The binder, a nanobody, covers a patch of a PqqD family protein from Pseudomonadota where a small β-sheet meets neighboring helices. This surface mixes exposed hydrophobic side chains with acidic loop residues.

Target sequence: MSFDRIRRAFADGRLTANPLDDGSGVVLDTAGERLLTMNATGMALVQAIEAGTTDEAALTEVLTSRFEVDQERALADLRQFVERLVEALN

Starting nanobody: QVQLVESGGSLVQPGGSLRLSCAASGRISDDTLFGWFRQAPGKEREFVAAIRASGDSPNYADSAKGRFTLSRDNTKNTVYLQMNSLKPDDTAVYYCAALDPPPGGFILHANPYWGQGTQVTVSS

Folding the sequences together gives this model.
Amino acid sequence: MSFDRIRRAFADGRLTANPLDDGSGVVLDTAGERLLTMNATGMALVQAIEAGTTDEAALTEVLTSRFEVDQERALADLRQFVERLVEALN
Amino acid sequence: QVQLVESGGSLVQPGGSLRLSCAASGRISDDTLFGWFRQAPGKEREFVAAIRASGDSPNYADSAKGRFTLSRDNTKNTVYLQMNSLKPDDTAVYYCAALDPPPGGFILHANPYWGQGTQVTVSS
């Protein structure tokens, strides 16, 4: 449910992702006029969600395949990302 | 704690040029990213360009590529947006923003600091 809300926010243009050359990025919340900076982990999640990956297990695998992080840490990072991003959307 | 002042907005003809300035005061870390955003009448604010302290390569929105150049003067905490080949669609209030990276242990960070805006009008 929260992943679908996030995906729709990008699809609708409420959130726009602006990657930087070091893998980090800036996300603009156009409705709330908020600016979010993200580290490389956050931008990898944004890019995967924009590409249509909204399953928790699949997103956790994006992190474990791209970063030196085990599954438990990747799941914790994913849940922090979702919690914080949903807070910004409210 | 950070204050931002934009200047340089003006009325220009299509094809003209302007240079916007953003002067930052207050506590600025070496990792602060400076960004330009704009908001046309009746539209939502959108990203234009950003430059970070650790890289020499600014990042541009597609609408700005090839026409706008972002540079910084770290000795004065000032960033500049050189806008060339201006089009009526570039008419907007331009805002400067200071963006801090996420603190350690965090994936994202909300950055609330905006300047007051400077008006750019491109009209034939």

Numbering runs sequentially along each chain, not by an antibody scheme. Edited residues belong to the binder, and the residues they touch to the target. All structures and binding outcomes here are computed estimates, with no measurement behind them. Each design is built on and compared with the current lead, initially the starting nanobody.

## Design 1: P102Q+G105N

In CDR3, P102 rests on target T37 and M38, while G105 grazes Q80. The calculation disfavors the pair. No reliable pose emerges, so contacts offer no explanation, though replacing proline and glycine may disturb the loop's shape.

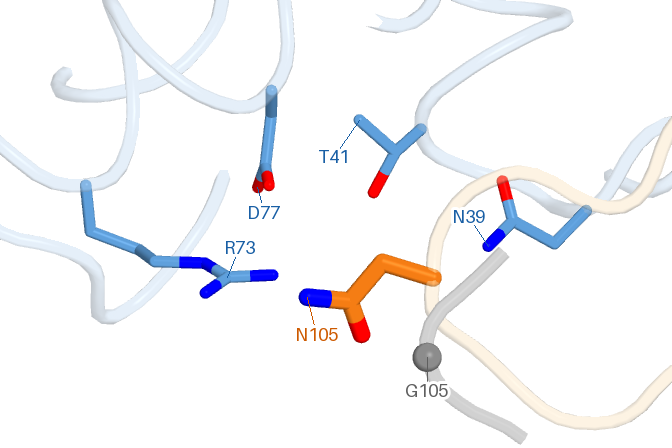
G105N overlaid on the earlier pose near target N39, T41, R73 and D77, with the old side chain gray, the new one orange and target residues blue. Only one of the repeated predictions is pictured each time, with dashes for its possible hydrogen bonds; some don't hold up in repeat predictions, and the text doesn't count them.

## Design 2: N59F+G105T+L108N

N59 in CDR2 contacts target L20, G105 skims Q80, and L108 lies against M38, R84 and L85. Predicted affinity falls. The pose is uncertain, but a polar asparagine may suit the greasy surroundings of position 108 poorly.

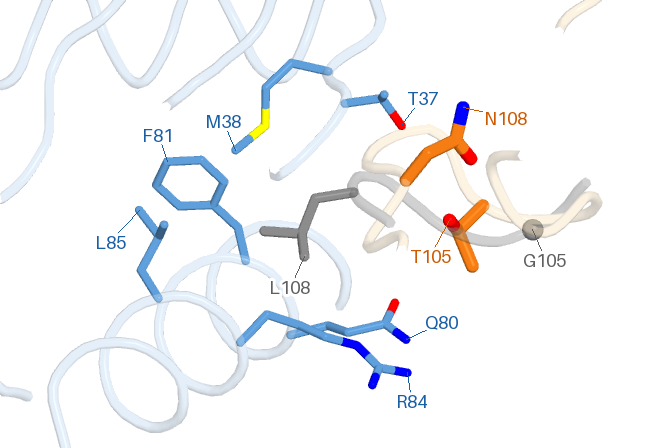
L108N and G105T near target M38, Q80, F81, R84 and L85.

## Design 3: S57D+L99D+L108F

S57 brushes target D21, L99 covers V26 and L35, and L108 meets M38, R84 and L85. Predicted affinity holds roughly steady. F108 additionally reaches L36 and F81, and D99 hydrogen-bonds to T37, but D57 puts a negative charge beside D21. Gains and costs may cancel.

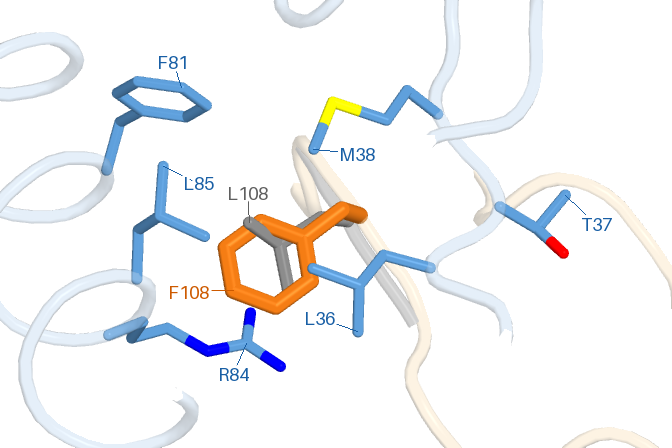
L108F among target L36, M38, F81, R84 and L85.

## Design 4: L99V

This edit shortens the CDR3 side chain lying on target V26 and L35. The predicted effect is neutral. Valine contacts T37 instead, apparently an even trade, and the lead stays.

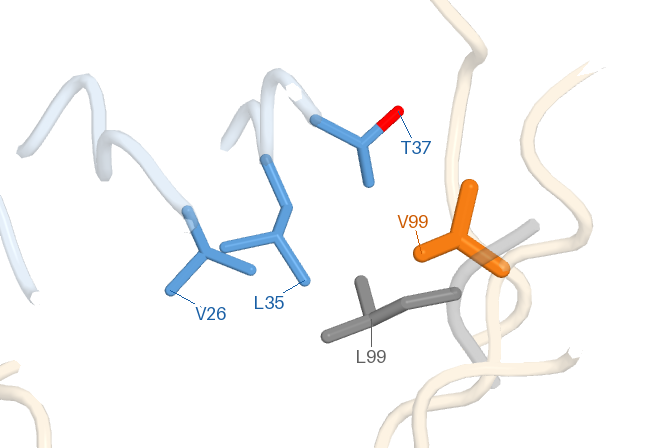
L99V beside target V26, L35 and T37.

## Design 5: L99K+P102A+I107A

L99 touches target V26 and L35, and P102 touches T37 and M38. I107 sits against T41, D77 and F81, pairing its backbone with N39. This design is expected to be a much weaker binder. No dependable pose results; trimming two nonpolar contacts and charging a third could all contribute.

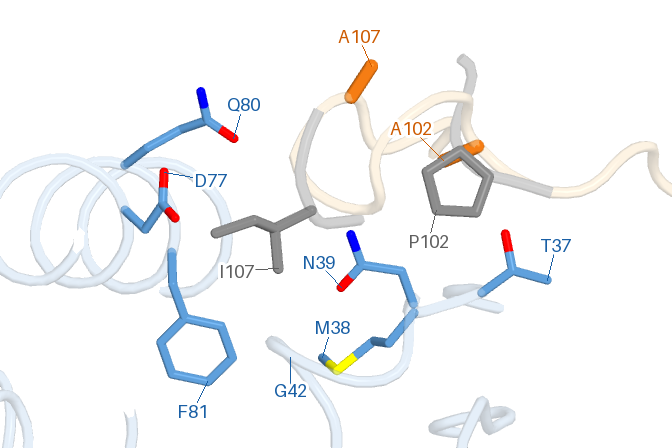
I107A and P102A overlaid on the earlier pose near target T37, M38, N39 and F81.

## Design 6: D100E+L108V+P112T

D100 makes a backbone hydrogen bond with target T37, L108 contacts M38, R84 and L85, and P112 has no stable partner. Predicted affinity rises, and all three edits enter the current lead.

E100 keeps the T37 bond, while V108 nestles against M38, F81 and R84. T112 touches L35 and hydrogen-bonds to its backbone, which proline cannot do as a donor. That extra attachment plausibly helps, though no edit is isolated.

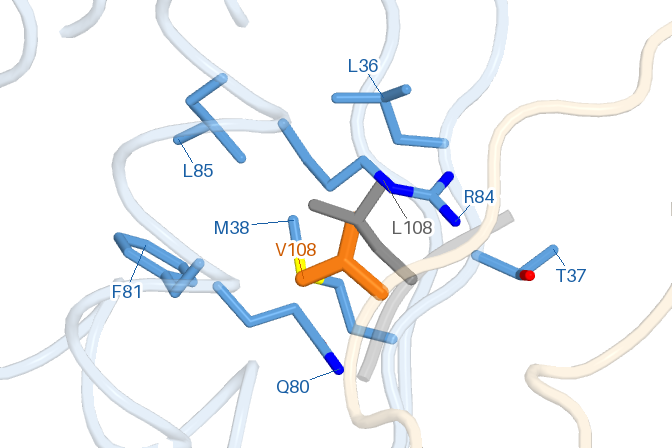
L108V near target M38, Q80, F81 and R84.

## Design 7: G105D+H109V+A110G

G105 lies just within reach of target R73 and Q80, H109 pairs backbones with T37, and A110 grazes L35, L36 and R84. The predicted effect is negative.

D105 gains a salt bridge to R73 and V109 touches L36. However, the T37 backbone pairing passes to binder V108, and binder E100 and P102 lose their hold on T37. The rearrangement may cost more than the salt bridge returns.

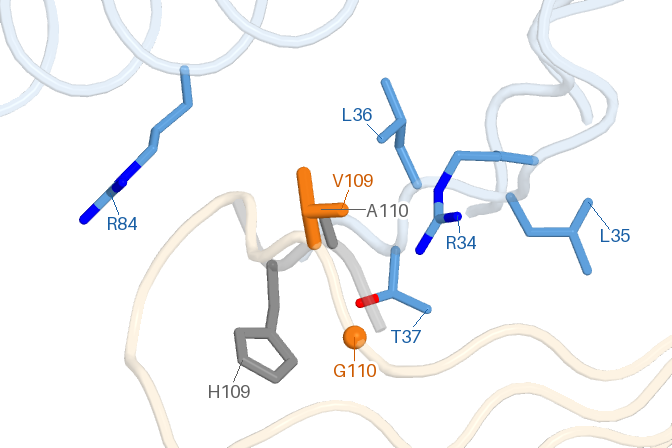
H109V and A110G near target L35, L36, T37 and R84.

## Design 8: A50H+A97S+I107Y

A50 and A97 lightly touch target L20 and L35, respectively. I107 bonds to the N39 backbone and fits against T41, G42 and D77. The combination is disfavored by the calculation.

H50 reaches N18 and V26, but Y107 gives up isoleucine's contacts for T37 alone. Binder F106 moves onto T41 and F81, suggesting that the bulkier tyrosine unsettles the loop.

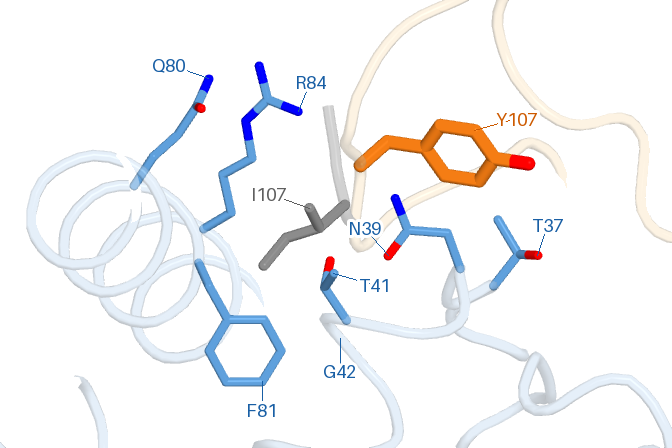
I107Y near target T37, N39, T41, G42 and F81.

## Design 9: G55D+S57R+F106M

In CDR2, G55 has no lasting contact and S57 skims target D21; in CDR3, F106 leans on Q80. The calculation favors this set, which becomes the current lead.

R57 forms a salt bridge with D21, complementing the charge that aspartate duplicated in design 3. M106 keeps Q80 and adds a backbone hydrogen bond with N39. Either could help, while D55 remains without a partner.

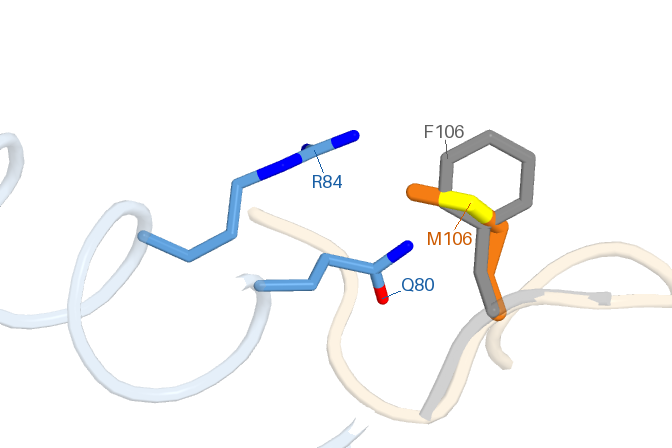
F106M near target Q80 and R84.

## Design 10: L33W+H109N

L33 in CDR1 rests on target L20, and H109 pairs its backbone with T37. Predicted affinity drops sharply. Without a trustworthy pose, the cause stays open: tryptophan may crowd the sheet, or asparagine may alter CDR3's backbone.

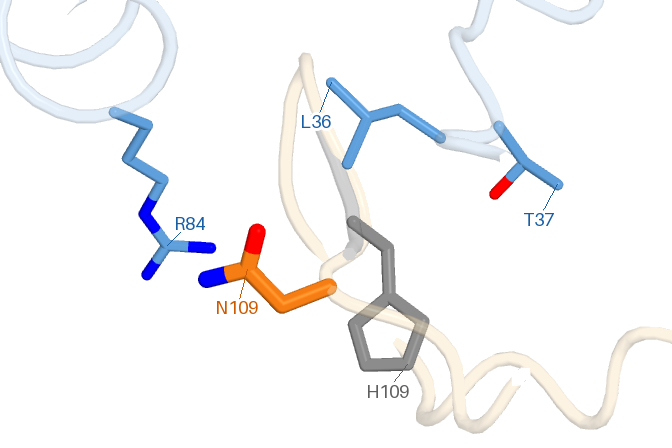
H109N near target L36, T37 and R84.

## Design 11: P101F+G105D

P101 only brushes target T37, as G105 does R73 and Q80. The result is expected to be a stronger binder, and both edits join the current lead.

The pose shifts. F101 spreads across L20, S24, G25, V26, T37 and M38, while the backbones of binder G104, D105 and M106 bond with N39. Binder M106 now contacts T41, D77 and F81, and I107 lies among M38, F81 and L85. The ring's broad coverage is a likely contributor, although G105D comes with it.

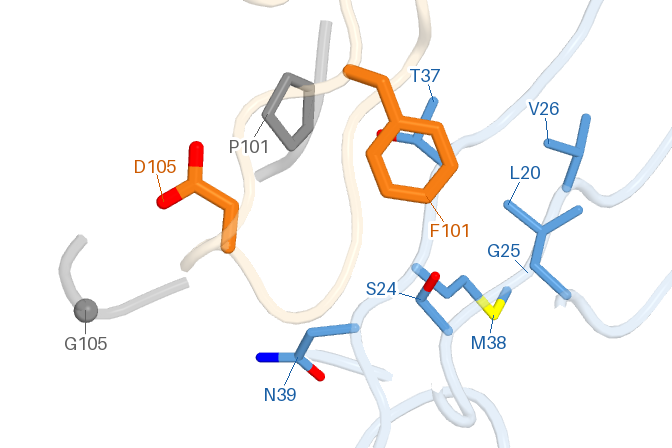
P101F and G105D near target L20, V26, T37, M38 and N39.

## Design 12: F101H+I107L+V108T

F101 covers the patch between target L20 and M38, I107 contacts L36, M38, F81, R84 and L85, and V108 pairs backbones with T37. The predicted effect is strongly negative.

H101 retains only T37, and L107 loses packing on L36 and R84, while T108 preserves the pairing. Reduced hydrophobic coverage probably matters.

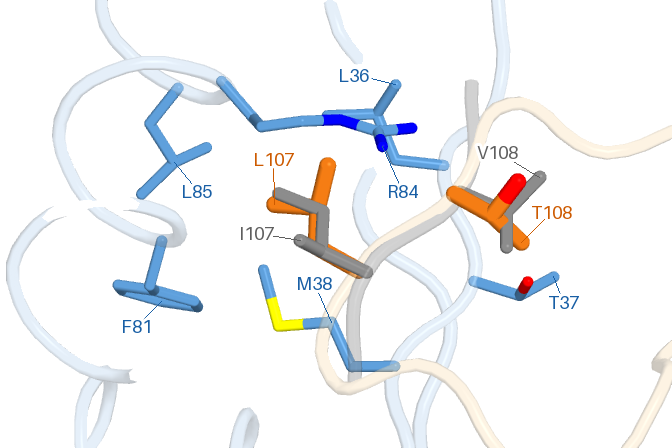
I107L and V108T near target L36, T37, M38, F81 and L85.

## Design 13: R52M+M106Q

R52 forms a salt bridge with target D22. M106 pairs backbones with N39 and rests on T41, D77 and F81. The calculation heavily disfavors these edits.

M52 has no stable contact, and Q106 merely grazes N39. Glutamine is similar in length to methionine, but its polar amide may fit this site poorly. The lost salt bridge could also contribute.

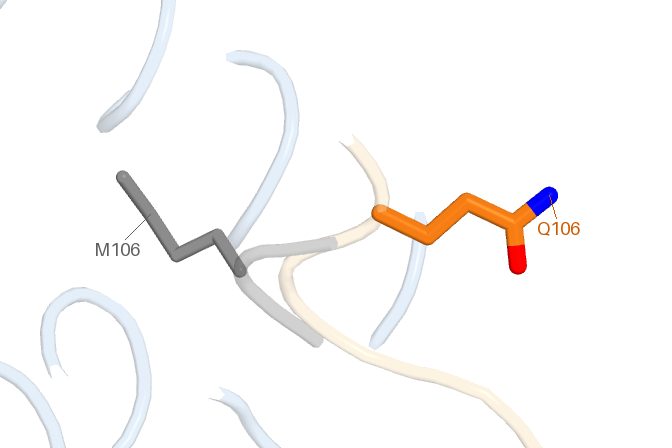
M106Q, with the old binder overlaid on the new pose and no target residue close enough to draw.

## Design 14: F101D+I107S+T112I

F101 spans the patch around target V26, I107 sits among M38, F81 and L85, and T112 touches L35. Predicted affinity falls steeply.

I112 still contacts L35, but D101 and S107 are left with only hydrogen bonds to T37. Small polar residues apparently cannot replace the lost nonpolar packing.

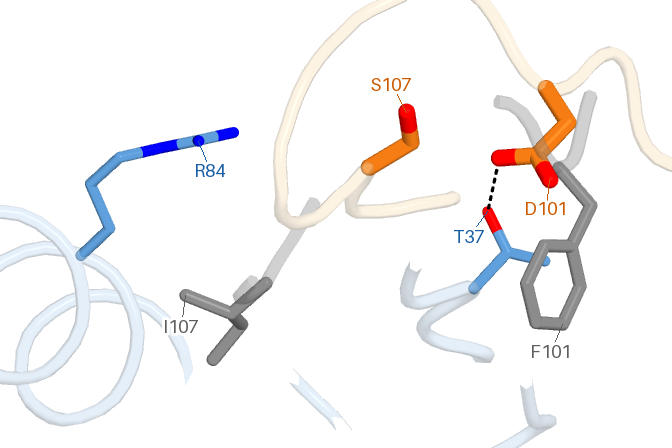
I107S and F101D near target T37 and R84, with the old binder overlaid on the new pose.

## Design 15: L99V

In the current lead, L99 contacts only target L35. The predicted effect is positive, and valine is carried forward.

V99 touches both L35 and T37, while binder M106 extends to G42 and L45. The same edit was neutral in design 4, so its benefit seems to depend on the remodeled loop, perhaps because F101 now covers V26.

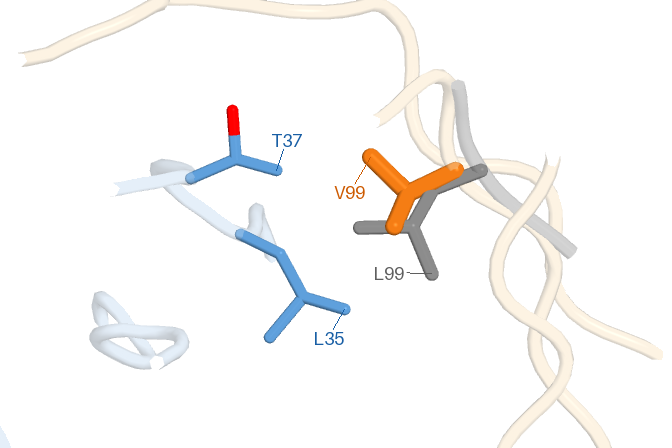
L99V beside target L35 and T37.

## Design 16: R52I+G104N+H109V

R52 bonds with target D22 and S24, and G104 makes a backbone hydrogen bond with N39. H109 now contacts L36, R84, E87 and A88. The calculation shows no clear preference, so the lead stays.

I52 loses both bonds, N104 keeps its N39 bond, and V109 retains L36 and A88. The salt bridge at 52 seems dispensable here, which casts more suspicion on M106Q in design 13.

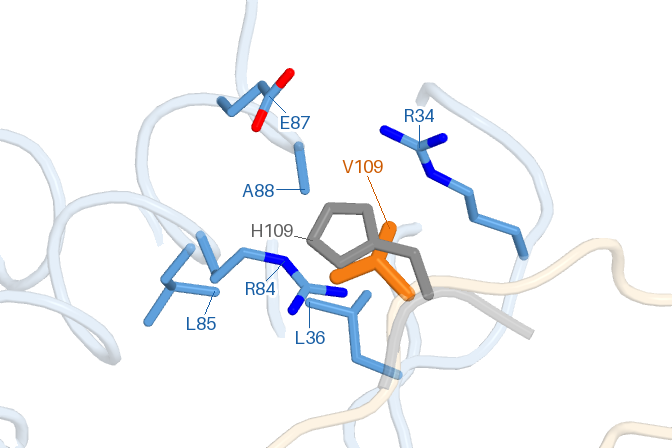
H109V near target L36, R84, E87 and A88.

## Design 17: D30S+R52I+H109V

D30 in CDR1 has no stable contact, R52 engages target D22 and S24, and H109 meets L36, R84, E87 and A88. Predicted affinity is essentially unchanged.

S30 and I52 lack steady partners, and V109 again holds L36 and A88. That nonpolar contact may suffice at 109 in this pose.

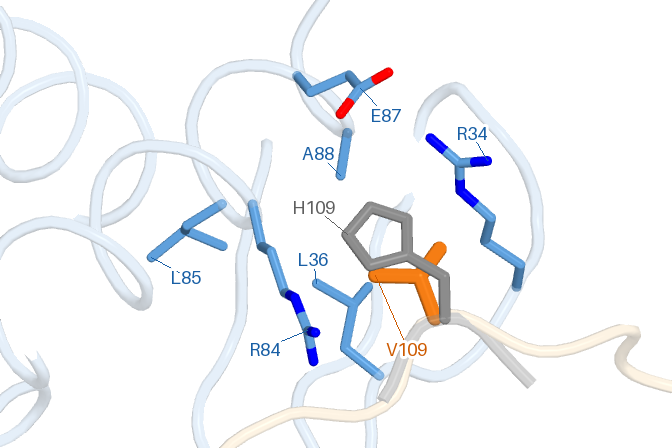
H109V beside target L36, R84, L85 and A88.

## What the target wants

Design 15 is the best overall, with a confidently modeled interface and far higher predicted affinity than the start. It carries G55D+S57R+L99V+D100E+P101F+G105D+F106M+L108V+P112T.

Final nanobody: QVQLVESGGSLVQPGGSLRLSCAASGRISDDTLFGWFRQAPGKEREFVAAIRASDDRPNYADSAKGRFTLSRDNTKNTVYLQMNSLKPDDTAVYYCAAVEFPPGDMIVHANTYWGQGTQVTVSS

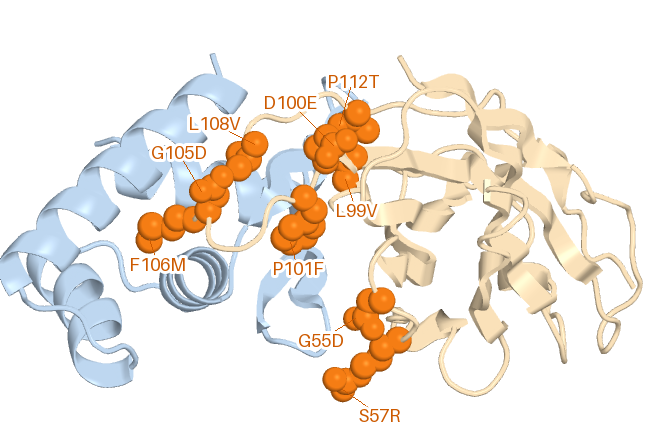
The final complex, with the target pale blue, the binder pale orange and side chains that differ from the start as orange spheres.

The predictions favor a CDR3 that combines hydrophobic packing with backbone hydrogen bonds. They favor an aromatic ring at binder 101 over target L20, V26 and M38, methionine at 106 against L45, L63 and F81, and isoleucine at 107 against M38, F81 and L85. Valine at 99 suits this arrangement. Binder residues 104–106 bond to target N39, V108 pairs with T37, and T112 bonds to the backbone of L35.

Around this core, binder F37 and W114 cover target L28, while binder R45 and R57 complement target E33 and D21. Binder 52 and 109 appear more tolerant in the final pose.

The calculations argue for avoiding smaller or polar replacements at 101, 106 and 107, and the modeled contacts caution against negative charge facing target D21. Most edits come in groups, so these preferences remain inferences about individual positions.